Shaping a minibinder against a Sulfitobacter transcriptional regulator

A tyrosine on one of the target's helices stands at the heart of this site, with a beta strand running nearby. The target is a winged helix-turn-helix transcriptional regulator from Sulfitobacter. Every structure here is predicted, and every verdict on binding is computed from those structures rather than measured.

Target: MLDDQDRRLLRYWQADPSLSPGELAERCGMTPGRAARRIARMEEAGVVEGLGAVINWSALGYSVEVSLRVTLDKTQGNAFDSFLAEARKVPEVIEVQTFLGRVDARLSIIARDMAHYQEIYRARILTLPHIADIEALMHVARIKSEETLPL

Starting binder: SGPELIREEEISPNVSASLYFDDGVFELLVEDKDRGQTIRFYIPGSDEAEKAALQLFDFFVEILREAQ

Backbone model:
Amino acid sequence: MLDDQDRRLLRYWQADPSLSPGELAERCGMTPGRAARRIARMEEAGVVEGLGAVINWSALGYSVEVSLRVTLDKTQGNAFDSFLAEARKVPEVIEVQTFLGRVDARLSIIARDMAHYQEIYRARILTLPHIADIEALMHVARIKSEETLPL
Amino acid sequence: SGPELIREEEISPNVSASLYFDDGVFELLVEDKDRGQTIRFYIPGSDEAEKAALQLFDFFVEILREAQ
């Protein structure tokens, strides 16, 4: 169970991931050893899932993102499980979400350009099982994309 | 005014692709009733977007013809 000191560590760390355990300890008013043990415990418990680099995809030439809203033909058994299993394998599909409603799944695809999107579609998307309907939306702008909890 | 038809290809009575322009957006509609699939693709309008939309249209026509 997380206490107030654990939440305080997470708040500072989320705000500046470059802080060392010693710097986090100083900000939180605890010894470096105590901070390190709390961080290790949170990592072991799955509260902290990891650290990652944030990469500017446009600088690497990735300029096309397409959101696919997918409705499945669920008259066949295991349609959901089959679709999700295959969709998870597609490297260019960077996000898969499922819903209860008319839209069953949403996939986000990242590509360098439209020609590359077409290659991905032919090789990876066309072969996904049980698709009945796709509404494909090309991204125009990303107005807000924050992966920080308001702690 | 309503949607402007840019291009249309009927592969068979049940299989077609249509490209429209409406309210600043290209809409590609691909219908394959033999496989029970419909695809709608929306591309924002820009100086270069019509060329990209037509290339995508041609791509889906090719896919539909290969599926015959």

The 68-residue binder pairs its fourth strand with the target's strand and rests its helix around that tyrosine, Y121. Each round mutates the working design, the best so far. Mutations always belong to the binder.

Can F41V/Y42M/F59L be regarded as beneficial? F41 touches target V66, Y117 and A136, Y42 lies along target E135 to M138, and F59 meets target Q118, Y121 and R122. No, it is predicted to be very detrimental. No reliable complex emerges. Removing three aromatic rings may strip away too much packing.

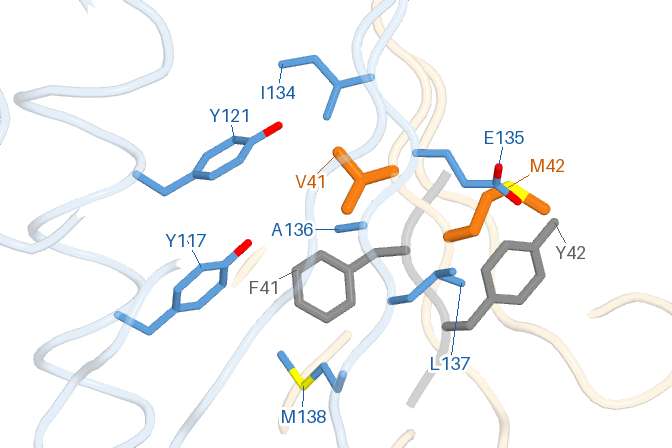
F41V/Y42M near target Y117, A136 and M138, with old side chains gray, new ones orange and target residues blue. Dashes in these pictures mark polar contacts in a single prediction; the text follows the consensus of the predictions, so the two can differ.

Would you estimate that F41Y, at the ring touching target V66, Y117 and A136, improves, impairs or maintains binding? It likely improves it, and joins the working design. Y41 hydrogen-bonds to target Y117 and packs against Y117, A136 and M138, while binder I43 also reaches M138. The hydroxyl probably adds a polar anchor while the ring preserves packing.

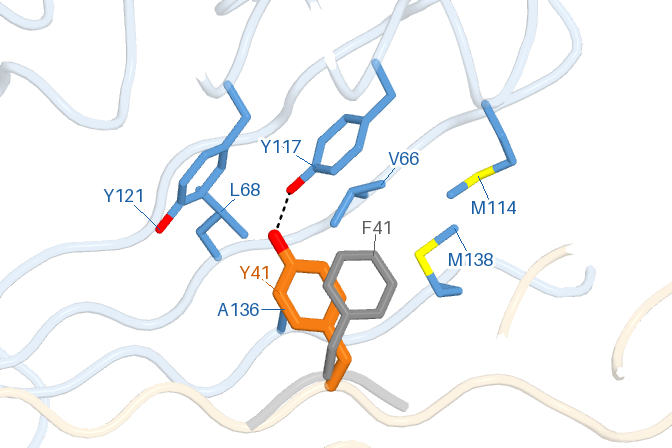
F41Y near target V66, Y117, A136 and M138.

What's the likely effect of D32N/Y41F? D32 has no consistent target contact, and Y41 bonds to target Y117. Likely a large loss in binding. The model finds no dependable placement. Dropping the hydroxyl may hurt, but the starting design docks with F41, so D32N may contribute in a way the contacts don't explain.

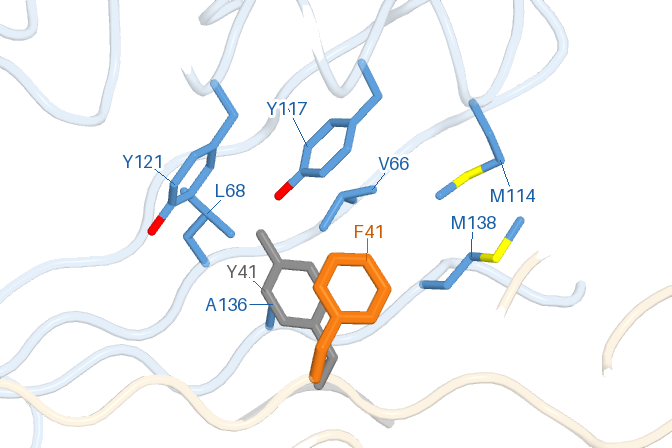
Y41F near target Y117, A136 and M138.

Gain, loss or no change from I39V, where isoleucine rests on target I134? No real change is predicted, and I39 stays for now. Valine touches the same residue, so the extra carbon seems dispensable.

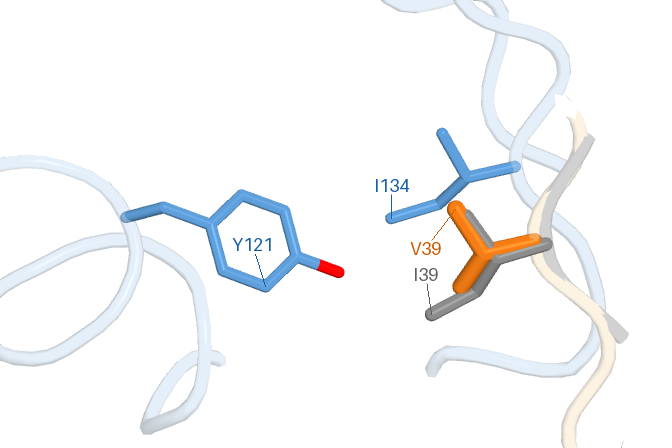
I39V near target Y121 and I134.

Is the effect of F59L on affinity positive, negative or null? F59 lies against target Q118, Y121 and R122. The prediction is strongly negative. The binder's position becomes uncertain. Leucine is hydrophobic too, but probably cannot replace the ring's broad, flat face.

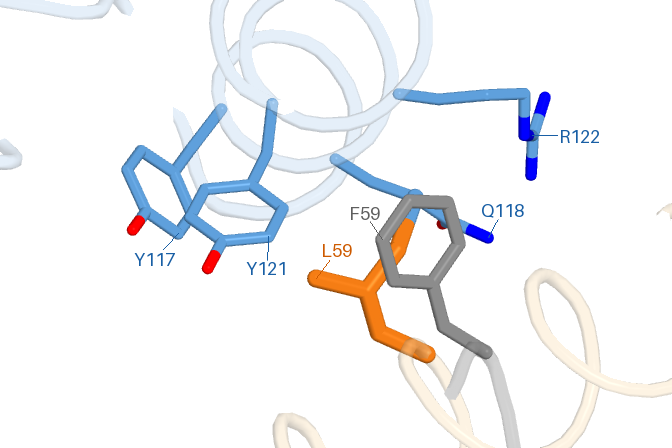
F59L near target Q118, Y121 and R122.

Can F59Y, at the same contact with target Q118, Y121 and R122, be considered helpful? No, it is modelled as highly detrimental. Again no convincing complex forms. A ring alone is apparently insufficient, and the hydroxyl may lack room or a partner.

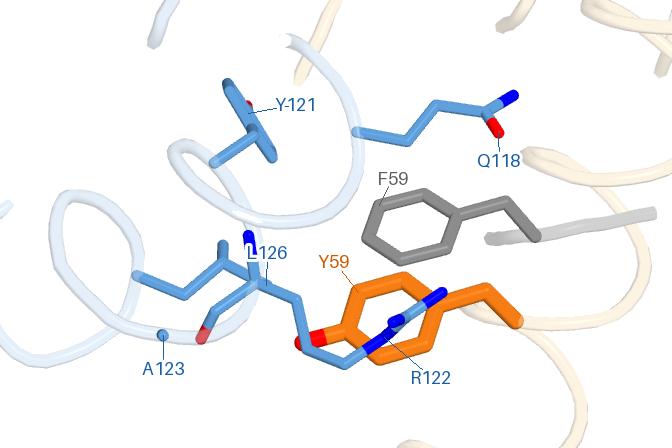
F59Y near target Q118, Y121, R122 and L126.

Does L56Q, replacing a leucine that touches target M114, improve, impair or maintain binding? It likely impairs it severely. Glutamine hydrogen-bonds to target Q118 but gives up M114. A long polar side chain may fit poorly here despite the new bond.

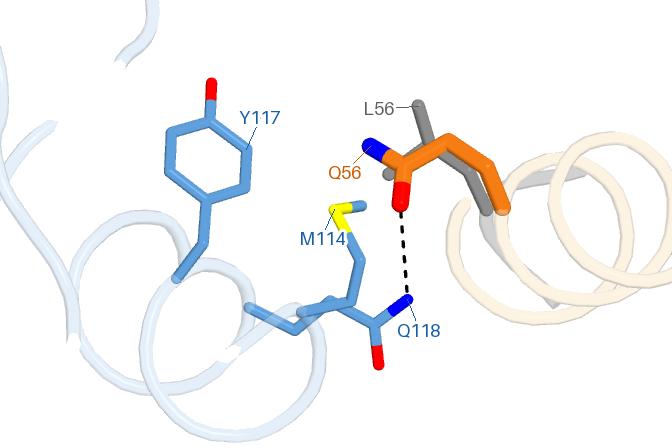
L56Q near target M114, Y117 and Q118.

What should we expect from I39V/F60H, where I39 touches target I134 and F60 touches target Y121? Likely a gain in binding, and both mutations are kept. Each position retains its partner. Binder T38 gains a hydrogen bond to target D133 and L56 reaches target Y117, though Y42 loses its backbone bond to target M138. Since I39V alone changes little, histidine probably drives the gain, perhaps because a smaller polar ring sits better against tyrosine.

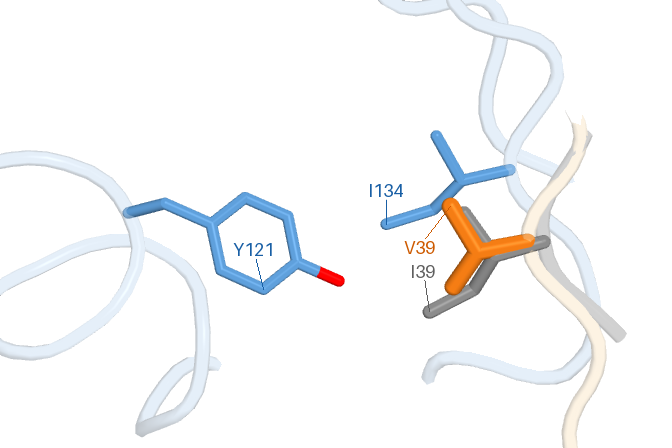
I39V near target Y121 and I134.

Gain, loss or no change from R40K/I63E? R40 makes backbone bonds to target I134 and A136, and I63 packs against target Y121 and L126. A predicted loss. K40 keeps those bonds, and binder Y42 gains hydrogen bonds to target E135 and M138. E63 forms a salt bridge with target R122 but leaves Y121. The lost hydrophobic contact may outweigh these additions, though neither mutation is tested alone.

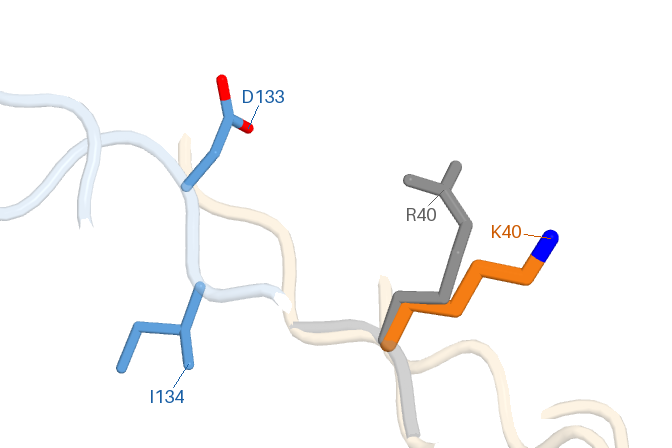
R40K near target D133 and I134.

Is Q55L/H60K positive, negative or null for affinity? Q55 grazes target Q118, and H60 rests on target Y121. Strongly negative, by prediction. The binder finds no settled position. Flexible, charged lysine may be a poor substitute for a ring, although L55 could share the blame.

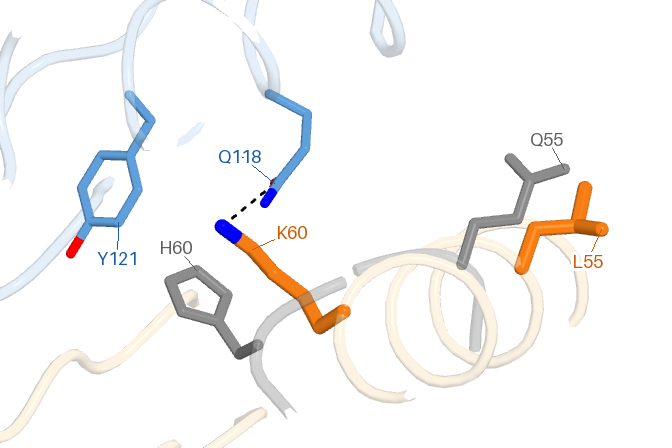
Q55L/H60K near target Q118 and Y121.

Can R40T/H60R be regarded as beneficial, given R40's backbone pairing with target I134 and A136 and H60's contact with target Y121? No, it is expected to be very detrimental. No trustworthy arrangement appears. This again suggests that position 60 dislikes long cationic side chains, without clearing T40.

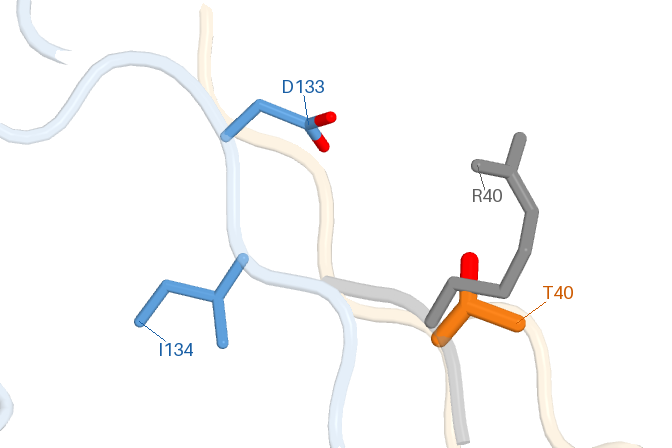
R40T near target D133 and I134.

Would you estimate that R40N/L56K improves, impairs or maintains binding? R40 pairs with the target strand, and L56 now touches target M114 and Y117. It likely impairs it greatly. The docking becomes unreliable. Lysine may repeat glutamine's trouble at position 56, and asparagine generally favors strands less than arginine does.

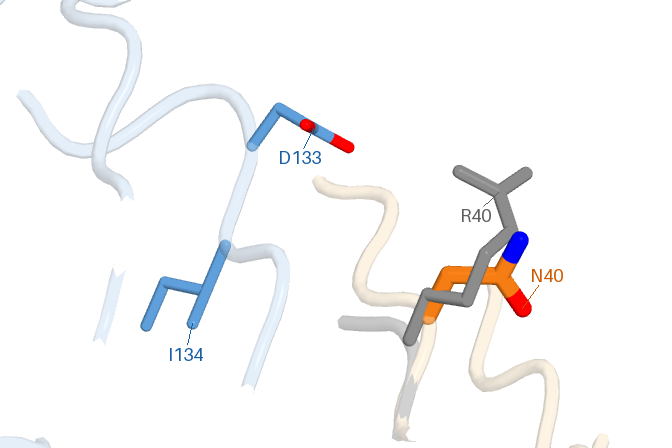
R40N, laid onto the earlier design's pose, near target D133 and I134.

What's the likely effect of T38K/R40I? T38 bonds to the backbone of target A132 and I134 and also to D133, while R40 pairs with target I134 and A136. Likely no real change, so the working design stands. The backbone bonds survive, and K38 rests against D133. These positions seem to contribute mainly through their backbones.

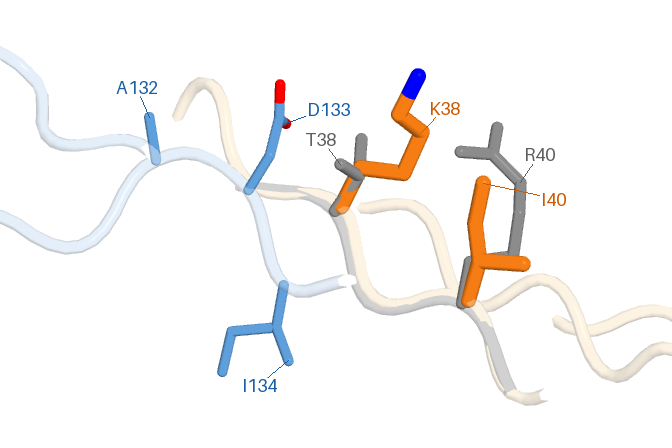
T38K/R40I near target A132, D133 and I134.

Gain, loss or no change from T38Y/F59Q? T38 bonds to target A132, D133 and I134, and F59 packs against target Q118, Y121 and R122. A large predicted loss. The complex cannot be placed with confidence. Given the earlier results at position 59, losing phenylalanine is the likelier cause.

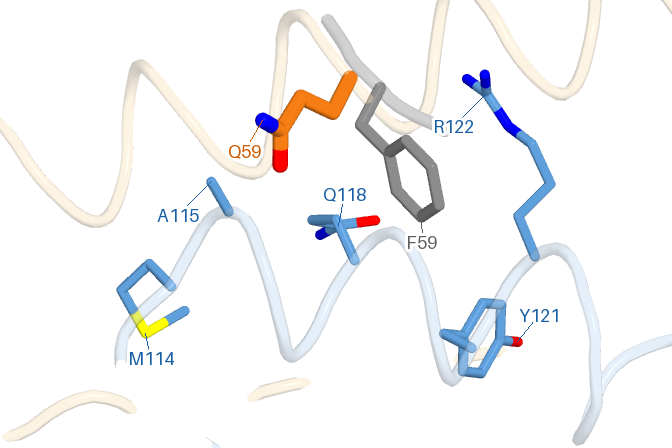
F59Q near target Q118, Y121 and R122.

Is the effect of T38F/P44L/L56T positive, negative or null? T38 bonds to target A132, D133 and I134, P44 touches target V140, and L56 touches target M114 and Y117. The predicted effect on affinity is positive, and all three enter the working design. F38 keeps the backbone bonds and packs against D133, while T56 only brushes target M114 and M138. L44 touches target H139 and makes backbone bonds to M138 and V140, with binder Y42 and S46 adding to the pairing. Unlike proline, leucine has a backbone NH to donate, which plausibly extends the shared sheet, although no mutation is isolated.

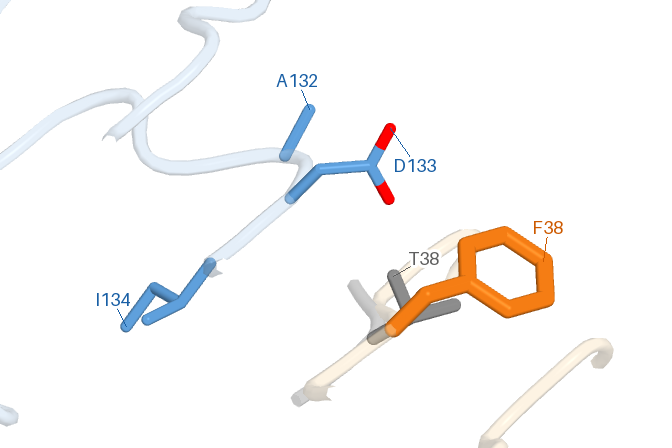
T38F near target A132, D133 and I134.

Can F38L/Y41K/L44A be regarded as beneficial? F38 packs against target D133, Y41 bonds to target Y117, and L44 touches target H139. No, it is predicted to be highly detrimental. No credible complex remains. Losing the Y41 ring and hydroxyl is a plausible cause, but the smaller residues at 38 and 44 may contribute.

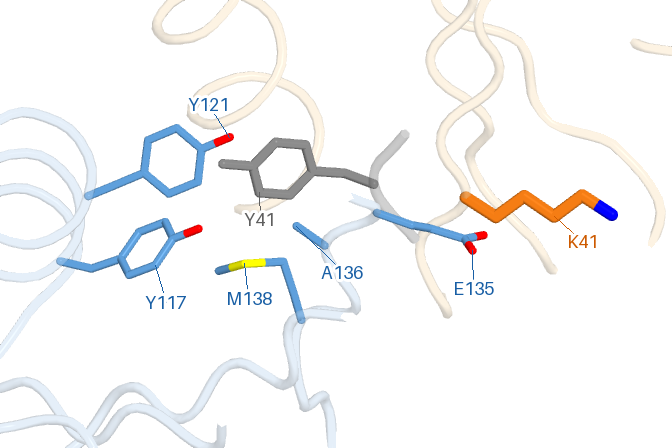
Y41K near target Y117, A136 and M138.

The best design overall carries T38F/I39V/F41Y/P44L/L56T/F60H. It is predicted to bind far better than the start, with a confidently modelled interface.

Final binder: SGPELIREEEISPNVSASLYFDDGVFELLVEDKDRGQFVRYYILGSDEAEKAALQTFDFHVEILREAQ

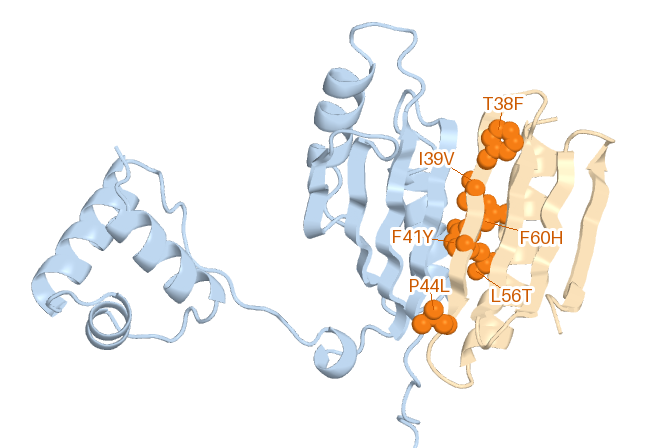
The final complex, with the target pale blue, the binder pale orange and side chains that differ from the start as orange spheres.

Against this target, the predictions favor a long binder strand, from position 38 to 44 and on to loop residue S46, pairing with target A132 to V140. Along it they favor isoleucine or valine at 39, tyrosine at 41 to bond with target Y117, and probably a residue with a free backbone NH, such as leucine, at 44. Positions 38 and 40 accept some variety.

On the binder helix they favor phenylalanine at 59, histidine at 60 and probably isoleucine at 63, all around target Y121. Acidic E62 and E66 meet target R122, and loop residue D47 meets target R142, though these salt bridges are untested. Avoid replacing F59, even with leucine or tyrosine. Be wary of removing the ring at 41, placing long polar side chains at 56, or putting lysine or arginine at 60.